# Mutating a nanobody against UniProt Q9LMT1

Target, the protein with UniProt accession Q9LMT1: MLEKESDLTAMEKPNNKHAADSFSSEDLVSPVKKAKKSEEVSGGGEAVAAVGNREAEEDKPSFVSEEKKEFLVEADVAEDKGARHTMEDVWVVLPDASLDFPGTLRCAHFAIYDGHGGRLAAEFAKKHLHLNVLSAGLPRELLDVKVAKKAILEGFRKTDELLLQKSVSGGWQDGATAVCVWILDQKVFVANIGDAKAVLARSSTTNELGNHTEAGNPLKAIVLTREHKAIYPQERSRIQKSGGVISSNGRLQGRLEVSRAFGDRHFKKFGVSATPDIHAFELTERENFMILGCDGLWEVFGPSDAVGFVQKLLKEGLHVSTVSRRLVKEAVKERRCKDNCTAIVIVFKRV

Starting nanobody, numbered sequentially: QVQLVESGGGLVQAGGSLRLSCAASGSIFSSYAMGWYRQAPGKQRELVAAIYSGGSTRYGDFVKGRFTISRGNAKNTVYLQMNSLSVEDTAVYYCATEYTVEDSETGFYYTEDYWGQGTQVTVSS

This is the structural model for those sequences.
């Protein structure tokens, strides 16, 4: 109980919805972001883009190939049911997330949807959220942070609107939390509803060469997301104002612990919201990797612990696919995570 | 700023028990995990037990069911009940916590590890 209030207090203090402005004052420098031309569509169910490197014809100007290639983005996912009978986590890994919305800005997308009451809401969000964000005007040519945040916000609203309609007609009671990342050029956008978490591993110095001197040069773990639980003051206020009752076990109407989610149609009238927190930051040489995880991962890993685990494996030269599998295996097998466990590791390699 | 104070260490006969406690004070926004590490002379510090904000626990392999970590709600205190102690358990035991710190420049939260000064546990045969 006290720890939850302490976490809530820390997580609710800053209003970072406009963090790009304050953050941008320290992100002066990334000169040219290297864009990789060969991109892979993960098993997210979208058509594999035939993008490869075929379009890099000699008669084309070098404009397309060099300006967008400062960083390579490599990512992979791992999942495990843990001790549960079902797998209600759903994920998206799209290093090239342009789909049918071409443009000069790099677009990558990663997400974990943690389903509850079934996986139908999580599957719906996997299928629709990114498309709805693109359709809402996610920038594809000229980066504008406010336009991007607006598109993400509208994408969440539209996705939940459509899901609620489908839930009525289909009799669905399902809900899903979300932690989502978009990378546009050198800017990272993080959006969340619920208790899944995104953590960034960042160098403690501005030196991109790595620092071997401080007790093995540890990376700082930066928590990019705020949990949304019914007991947290801002969330509790909205719920109670809507007539919701938070029971002694911390659940809305005695049933729902999270205060924001897609779906959960019967709880929407009690203040359950699909409105995300959205934060943005610039990639520099200091950002090494991100970890997205459902609550199952974070129940057995503190953020610094997870960052240290991943950093060690990356230093050993392991590919991101092995790193993500090792992280989930540690959570489930060694740390005895009982819940569904899903993690996405996103590595930023300077080239 | 953050202070972690360990207590409960001391001298004990092999097969005996000790209960360590750690109290956290100061300005803490939140804690993701609290736990115990130990370090014998000339050896690396190793995890003994951790308890996470959700109540999940983790133990070092050498514990083998002999130790139990628990958290005192509303007290910012963790306890380590150590039973069936052997000479190999002799070490300095450190309380540690991982908690968030607001970055005033960005408004994001980063985590830090804080360590207590340690308490000596000595197991005699």
């Amino acid at each position: 109980m006290l720890e939850k209030e302490s976490d809530l207090t820390a997580m609710e203090k800053p209003n970072n919805k406009h963090a790009a402005d304050s953050f941008s004052s320290e992100d002066l420098v990334s000169p040219v972001k290297k864009a990789k031309k060969s991109e892979e569509v993960s098993g997210g169910g979208e058509a594999v883009a035939a993008v490869g490197n075929r379009e890099a014809e000699e008669d084309k100007p070098s404009f397309v190939s060099e300006e967008k290639k400062e960083f390579l983005v490599e990512a992979d996912v791992a999942e495990d049911k843990g001790a549960r009978h079902t797998m209600e986590d759903v994920w998206v890994v799209l290093p090239d997330a342009s789909l049918d919305f071409p443009g000069t800005l790099r677009c990558a997308h990663f997400a974990i949807y943690d389903g509850h009451g079934g996986r139908l809401a999580a599957e719906f969000a996997k299928k629709h959220l990114h498309l709805n964000v693109l359709s809402a005007g996610l920038p594809r040519e000229l980066l504008d942070v406010k336009v991007a945040k607006k598109a993400i916000l509208e994408g969440f609203r539209k996705t939940d609107e459509l899901l609620l309609q489908k839930s009525v007609s289909g009799g669905w009671q399902d809900g899903a939390t979300a932690v989502c990342v978009w990378i546009l050029d050198q800017k990272v956008f993080v959006a969340n509803i619920g208790d899944a978490k995104a953590v960034l591993a960042r160098s403690s110095t501005t030196n991109e060469l790595g620092n071997h001197t401080e007790a093995g040069n540890p990376l700082k773990a930066i928590v990019l997301t705020r949990e949304h639980k019914a007991i947290y003051p801002q969330e509790r206020s909205r719920i109670q104002k809507s007539g919701g009752v938070i029971s002694s076990n911390g659940r809305l109407q005695g049933r729902l612990e999270v205060s924001r989610a897609f779906g959960d149609r019967h709880f929407k009238k009690f203040g359950v919201s699909a409105t995300p927190d959205i934060h943005a930051f610039e990639l520099t040489e200091r950002e090494n990797f991100m970890i997205l995880g459902c609550d199952g991962l974070w129940e057995v890993f503190g953020p610094s612990d997870a960052v240290g685990f991943v950093q060690k494996l990356l230093k050993e030269g392991l590919h991101v696919s092995t790193v993500s599998r090792r992280l989930v295996k540690e959570a489930v097998k060694e740390r005895r995570c009982k819940d569904n466990c899903t993690a996405i590791v996103i590595v930023f390699k300077r080239v | 700023q953050v202070q972690l104070v360990e207590s409960g260490g001391g001298l004990v006969q092999a097969g005996g028990s000790l209960r360590l406690s750690c109290a956290a004070s100061g300005s803490i926004f939140s804690s993701y995990a609290m736990g115990w590490y130990r370090q014998a002379p000339g050896k690396q510090r190793e995890l003994v037990a951790a308890i996470y904000s959700g109540g999940s626990t983790r133990y070092g392999d050498f514990v083998k069911g002999r130790f139990t970590i628990s958290r005192g709600n509303a007290k910012n205190t963790v306890y380590l009940q150590m039973n069936s102690l052997s000479v190999e358990d002799t070490a300095v035991y450190y309380c540690a916590t991982e908690y968030t710190v607001e970055d005033s420049e960005t408004g994001f939260y980063y985590t830090e590890d804080y360590w207590g000064q340690g308490t000596q546990v000595t197991v005699s045969s």

All structures and effects here are computed rather than measured, with each outcome drawn from a comparison of predicted interfaces.

## 1. M34I/E102K/F108Q

Q: What happens when the starting binder takes M34I in CDR1 and E102K/F108Q in CDR3?

A: The prediction is just as poor as before, so the start remains the running best. Neither design can be placed reliably on the target, which leaves no contacts by which to judge the charge reversal or the lost aromatic ring.

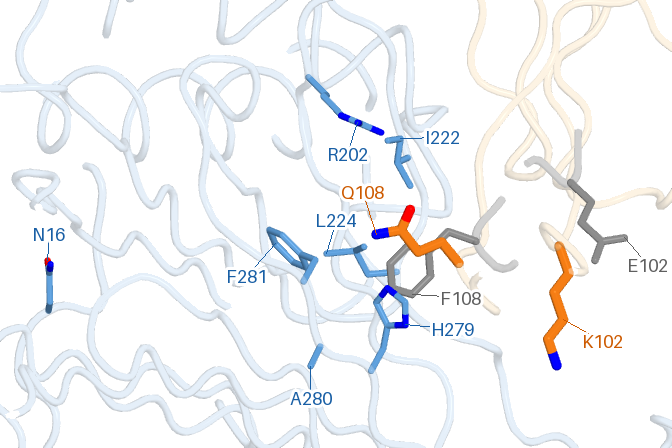
Binder mutations F108Q and E102K, old side chains in gray and new in orange, with target residues including I222, L224 and H279 in blue. Here and below, any dashes link polar atoms that lie close in one sampled model; the text goes by what most predictions agree on, which may be fewer bonds.

## 2. G54K/T97A/E112Y

Q: How does the binder fare with G54K in CDR2 and T97A/E112Y in CDR3?

A: It comes out far ahead in the prediction and becomes the running best. A defined pose appears, with binder K54 forming a salt bridge to target D295 and resting against E299. These acidic partners plausibly suit lysine, despite the target's positive K229 nearby. Binder A97 makes no lasting contact and Y112 only grazes target K220, but none of the mutations is tested alone.

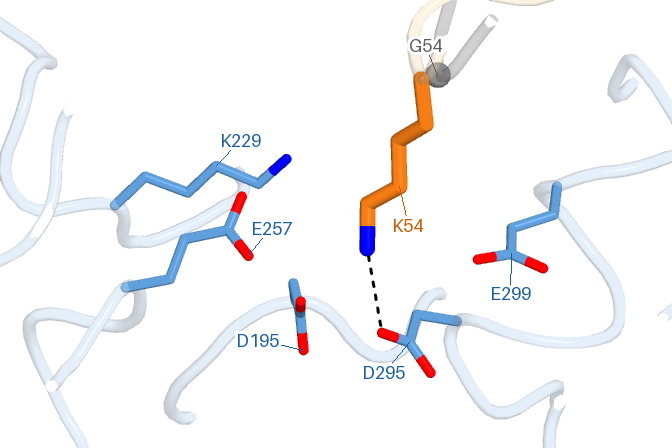
Binder G54K with target K229, D295 and E299.

## 3. Y32K/E105W/F108Y/T111V

Q: What is the effect of Y32K in CDR1 together with E105W/F108Y/T111V in CDR3?

A: The predicted effect is strongly negative, and the mutant, which has no reliable pose, is dropped. In the running best, binder Y32 lies against target K197 and P303, F108 against I222, L224, H279 and F281, and T111 hydrogen bonds with K220, A221 and S304. Valine lacks threonine's hydroxyl, lysine removes a ring, and tyrosine brings a polar group to a largely nonpolar patch. Any of these could contribute, as could the bulky W105.

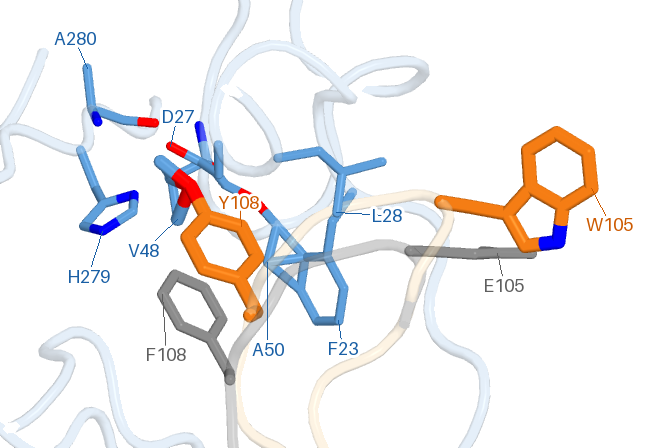
Binder F108Y and E105W with target residues including F23, L28 and H279.

## 4. K54G/T100Q/F108I

Q: Where does K54G in CDR2, with T100Q/F108I in CDR3, leave the design?

A: It scores far below the running best, which stands. The pose again becomes uncertain. Glycine cannot form the salt bridge to target D295, and isoleucine lacks the flat ring that covered the I222 patch, whereas binder T100 had only brushed target V223. The first two losses seem likelier causes, though they cannot be separated.

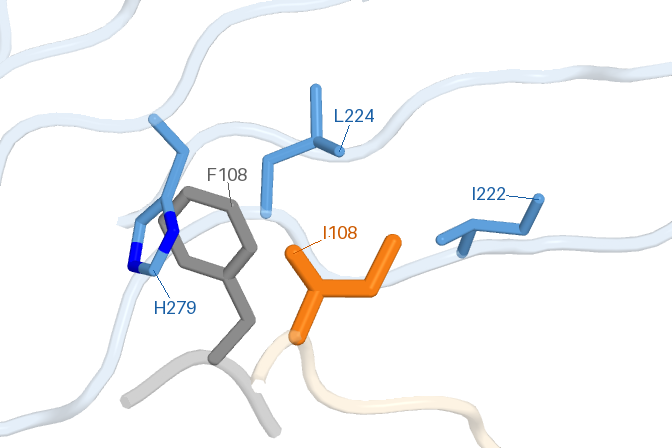
Binder F108I with target I222, L224 and H279, the old binder laid onto the new pose.

## 5. Y99V/T100E/Y112E/D113Y

Q: What follows from rearranging CDR3's aromatic and acidic residues through Y99V/T100E/Y112E/D113Y?

A: The mutant scores far above the running best and replaces it. The mutated residues touch little: V99 has no steady partner, E100 grazes target V223, and the restored E112 and new Y113 skim target S304, with Y113 also near D305.

The pose shifts, however. Binder D103 gains a salt bridge to target K220, and binder E105 gains bridges to R202 and R286. This charge pairing may outweigh the loss of Y32's packing on target K197, Y109's on V223, and T111's backbone hydrogen bond to K220.

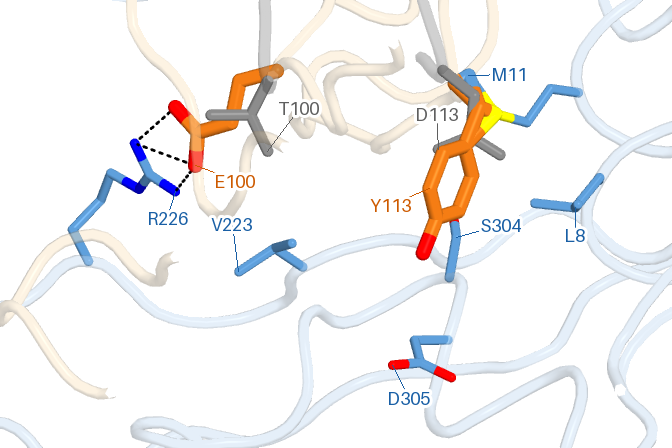
Binder T100E and D113Y with target V223, R226, S304 and D305.

## 6. V101T/S104E

Q: Does making CDR3 more polar with V101T/S104E change anything?

A: The prediction is about level, and the running best is kept. The mutant adopts a different pose, but neither position holds a contact with the target before or after, so the added hydroxyl and charge appear to find no partner.

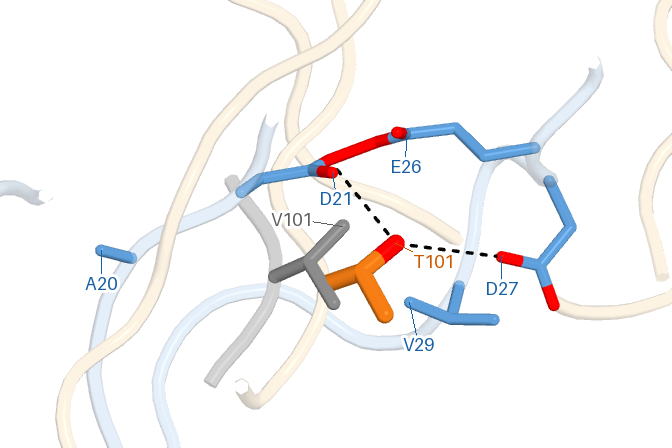
Binder V101T with target residues including D21, E26 and D27.

## 7. V101T/S104E/G107N

Q: And if V101T/S104E is joined by G107N in the same loop?

A: This mutant comes out behind in the prediction and is set aside. The pose shifts, and N107 brushes target H18 where glycine had no lasting contact. Only G107N separates it from the previous, level mutant, suggesting that the loop benefits from glycine's small size or backbone freedom.

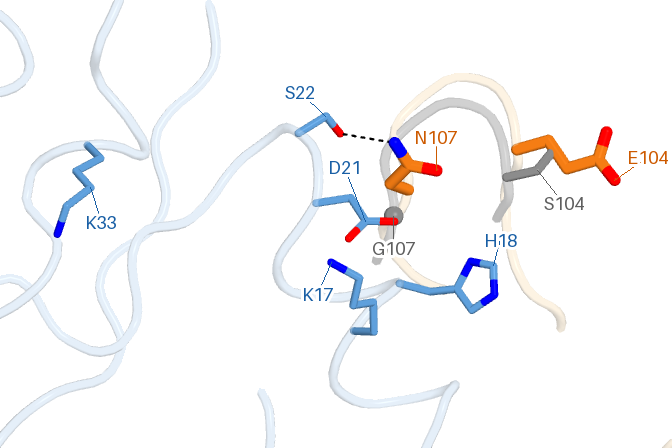
Binder G107N and S104E with target residues including K17, H18 and D21.

## 8. G60A/F62S/Y109W

Q: How do the framework mutations G60A/F62S combine with Y109W in CDR3?

A: The predicted effect is roughly neutral, so none is kept. W109 retains tyrosine's backbone hydrogen bond with target V223 and lays its larger ring against K17 and R226. In the shifted pose, binder S27 and F29 reach the target's N-terminal segment, but E105 loses its bridge to target R202. Gains and losses may cancel.

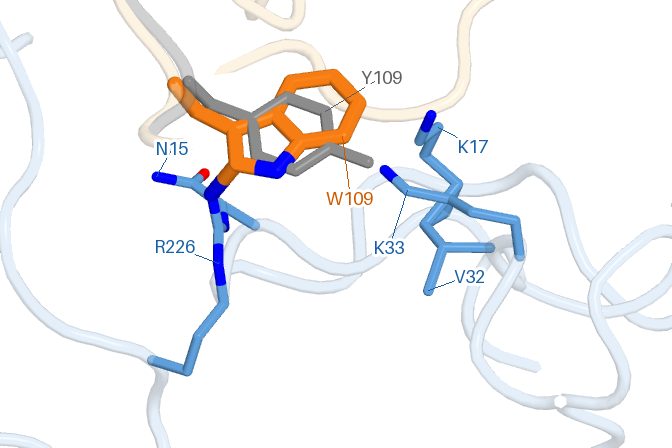
Binder Y109W with target residues including K17 and R226, the old binder laid onto the new pose.

## 9. V101T/S104E/Y109W

Q: What does Y109W do alongside its CDR3 neighbours V101T/S104E?

A: The mutant roughly ties with the running best, which stays. W109 adds packing against target V223 and R226 and keeps the backbone bond to V223, while T101 and E104 remain unengaged. Since V101T/S104E was also level, the larger ring seems to bring no net benefit.

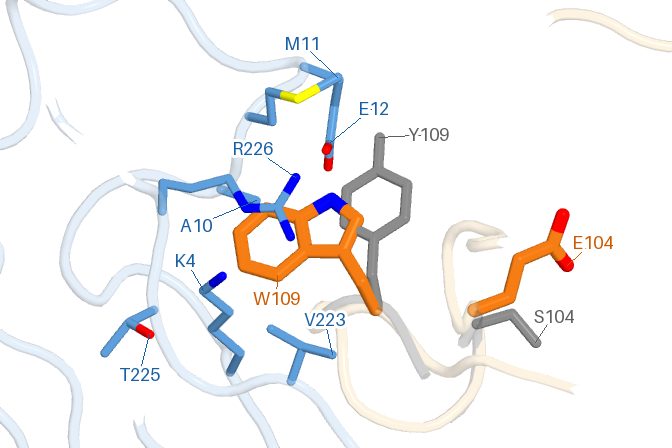
Binder Y109W and S104E with target residues including V223, T225 and R226.

## 10. V101T/T106M

Q: How does the prediction respond to V101T/T106M in CDR3?

A: The mutant scores below the running best and is discarded. Binder T106 only skimmed target R202 and I222, whereas the longer methionine presses against R202 and F281. The pose shifts, and binder Y113 settles against target D305. These added contacts do not explain the decline.

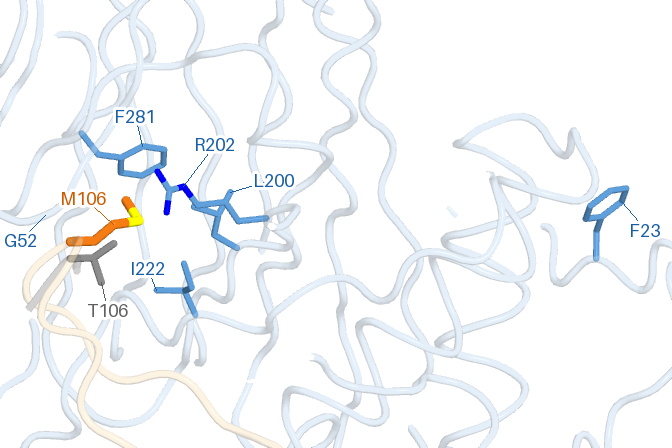
Binder T106M with target R202, I222 and F281.

## 11. F29E/G60A/V101T

Q: What comes of F29E in CDR1, G60A in the framework and V101T in CDR3?

A: The predicted effect is slightly positive, and all three pass into the running best. None of these positions has a steady target contact before or after. The pose shifts and binder R58, in CDR2, gains a salt bridge to target E330, which may account for the small gain.

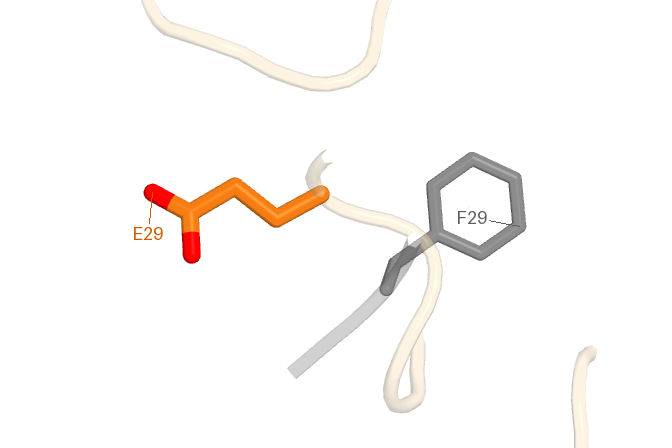
Binder F29E, the old binder laid onto the new pose, with no target residue close enough to draw.

## 12. E29F/A60G/T106I

Q: What if E29F/A60G restores the original CDR1 and framework residues while T106I changes CDR3?

A: The mutant falls far behind in the prediction and is not kept. Binder residue 106 moves from packing against target R202 to I222, and its neighbour E105 loses its bridges to R202 and R286. Binder F29 now grazes target R226 and E98 meets P303, apparently without compensating. The reversions undo part of only a slight gain, so suspicion falls on the larger, nonpolar I106, though it is not isolated.

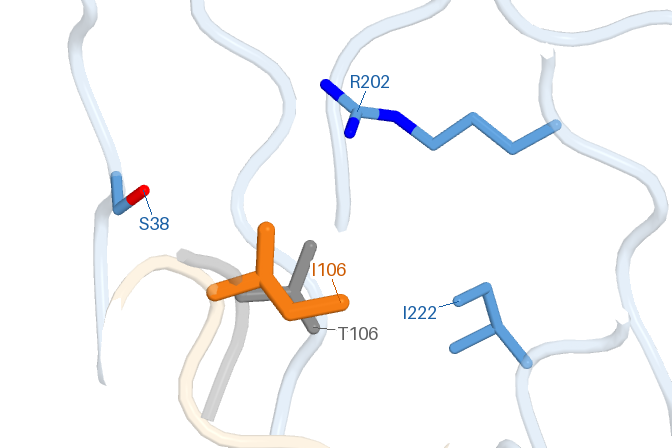
Binder T106I with target S38, R202 and I222.

## 13. Y32W/E98H/F108M

Q: Where do Y32W in CDR1 and E98H/F108M in CDR3 place the binder?

A: Far below the running best, which is retained. No dependable pose remains. Binder Y32 had rested on target P303, E98 had hydrogen bonded to the backbone and side chain of S304, and F108 had covered I222, L224 and H279. Tryptophan may be too bulky, histidine may not replace the carboxylate's bonds, and flexible methionine may fit less well than a ring.

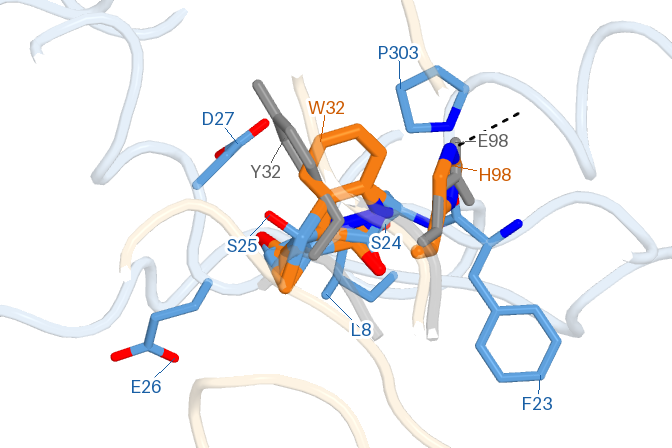
Binder Y32W and E98H with target residues including F23 and P303, the old binder laid onto the new pose.

## 14. Y52V/F108L/Y109A

Q: What results from exchanging aromatic for aliphatic side chains, with Y52V in CDR2 and F108L/Y109A in CDR3?

A: The predicted effect is large and negative, leaving the running best in place. V52 still touches target V300 but loses the hydrogen bond to its backbone and the packing on E299 and F301. L108 loses target L224, and A109 loses R226 while keeping the backbone bond to V223.

As the pose shifts, binder E100 gives up a salt bridge to target R226, and T111 loses hydrogen bonds to S304. New contacts, including a bridge from binder R58 to target D305, seem insufficient to compensate.

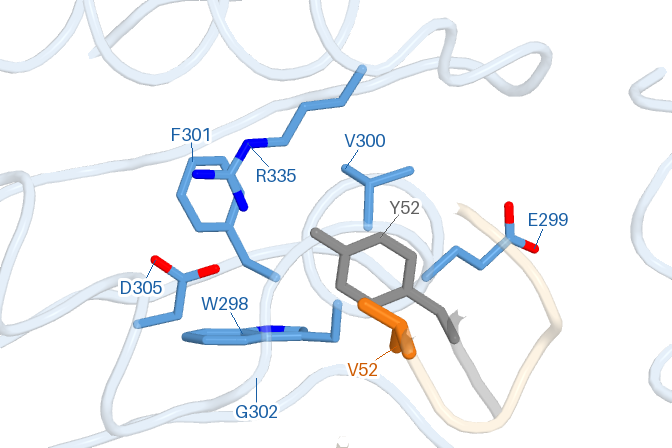
Binder Y52V with target E299, V300 and F301.

## 15. F62S/S104E/Y109W

Q: How does F62S in the framework fare with S104E/Y109W in CDR3?

A: It comes out about even in the prediction, so the running best is unchanged. Positions 62 and 104 again hold no contact. W109 keeps the backbone bond to target V223 and the packing on R226, and adds packing on P14 and V223, with no evident advantage.

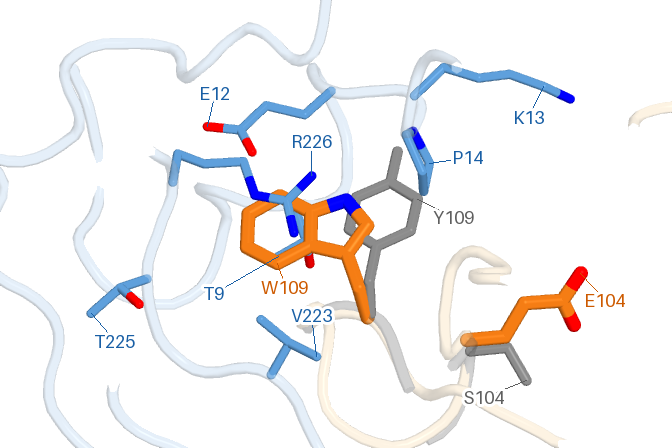
Binder Y109W and S104E with target P14, V223 and R226.

## What the predictions favor

The overall best is mutant 11, which carries F29E/G54K/G60A/T97A/Y99V/T100E/V101T/D113Y relative to the start. It scores far above that design and has a confidently predicted interface.

Final nanobody: QVQLVESGGGLVQAGGSLRLSCAASGSIESSYAMGWYRQAPGKQRELVAAIYSKGSTRYADFVKGRFTISRGNAKNTVYLQMNSLSVEDTAVYYCAAEVETEDSETGFYYTEYYWGQGTQVTVSS

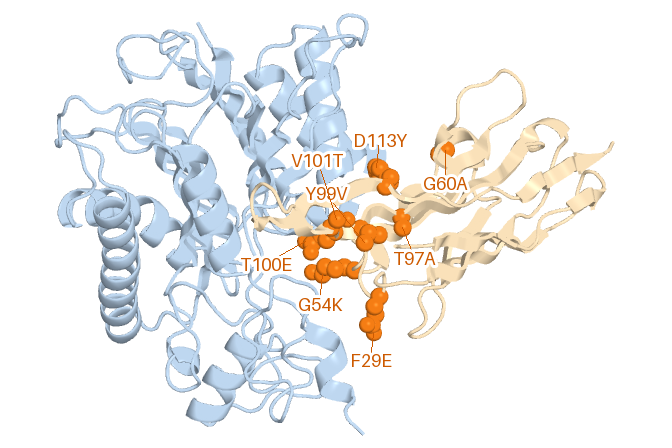
The final complex, target pale blue and binder pale orange, with side chains that differ from the start as orange spheres.

The predictions favor a CDR3 that pairs its backbone with a target strand, binder Y109 with V223 and T111 with A221, while F108 covers target I222, L224 and H279. Acidic residues meet the surrounding positive charges: binder E100 with target R226, D103 with K220, and E105 with R202 and R286.

On the target's helices, the favored design places aromatic Y32 on P303 and Y52 against E299 to F301, with polar E98 and T111 hydrogen bonding to S304. Positive binder residues K54 and R58 pair with target D295 and E330.

Tryptophan is tolerated at binder position 109, but extra contact alone earns little. The predictions disfavor mutants that replace F108, put a larger nonpolar residue at 106, exchange G107 for asparagine, or remove the side chains that bond to target S304, although most of these changes were tested only in combination.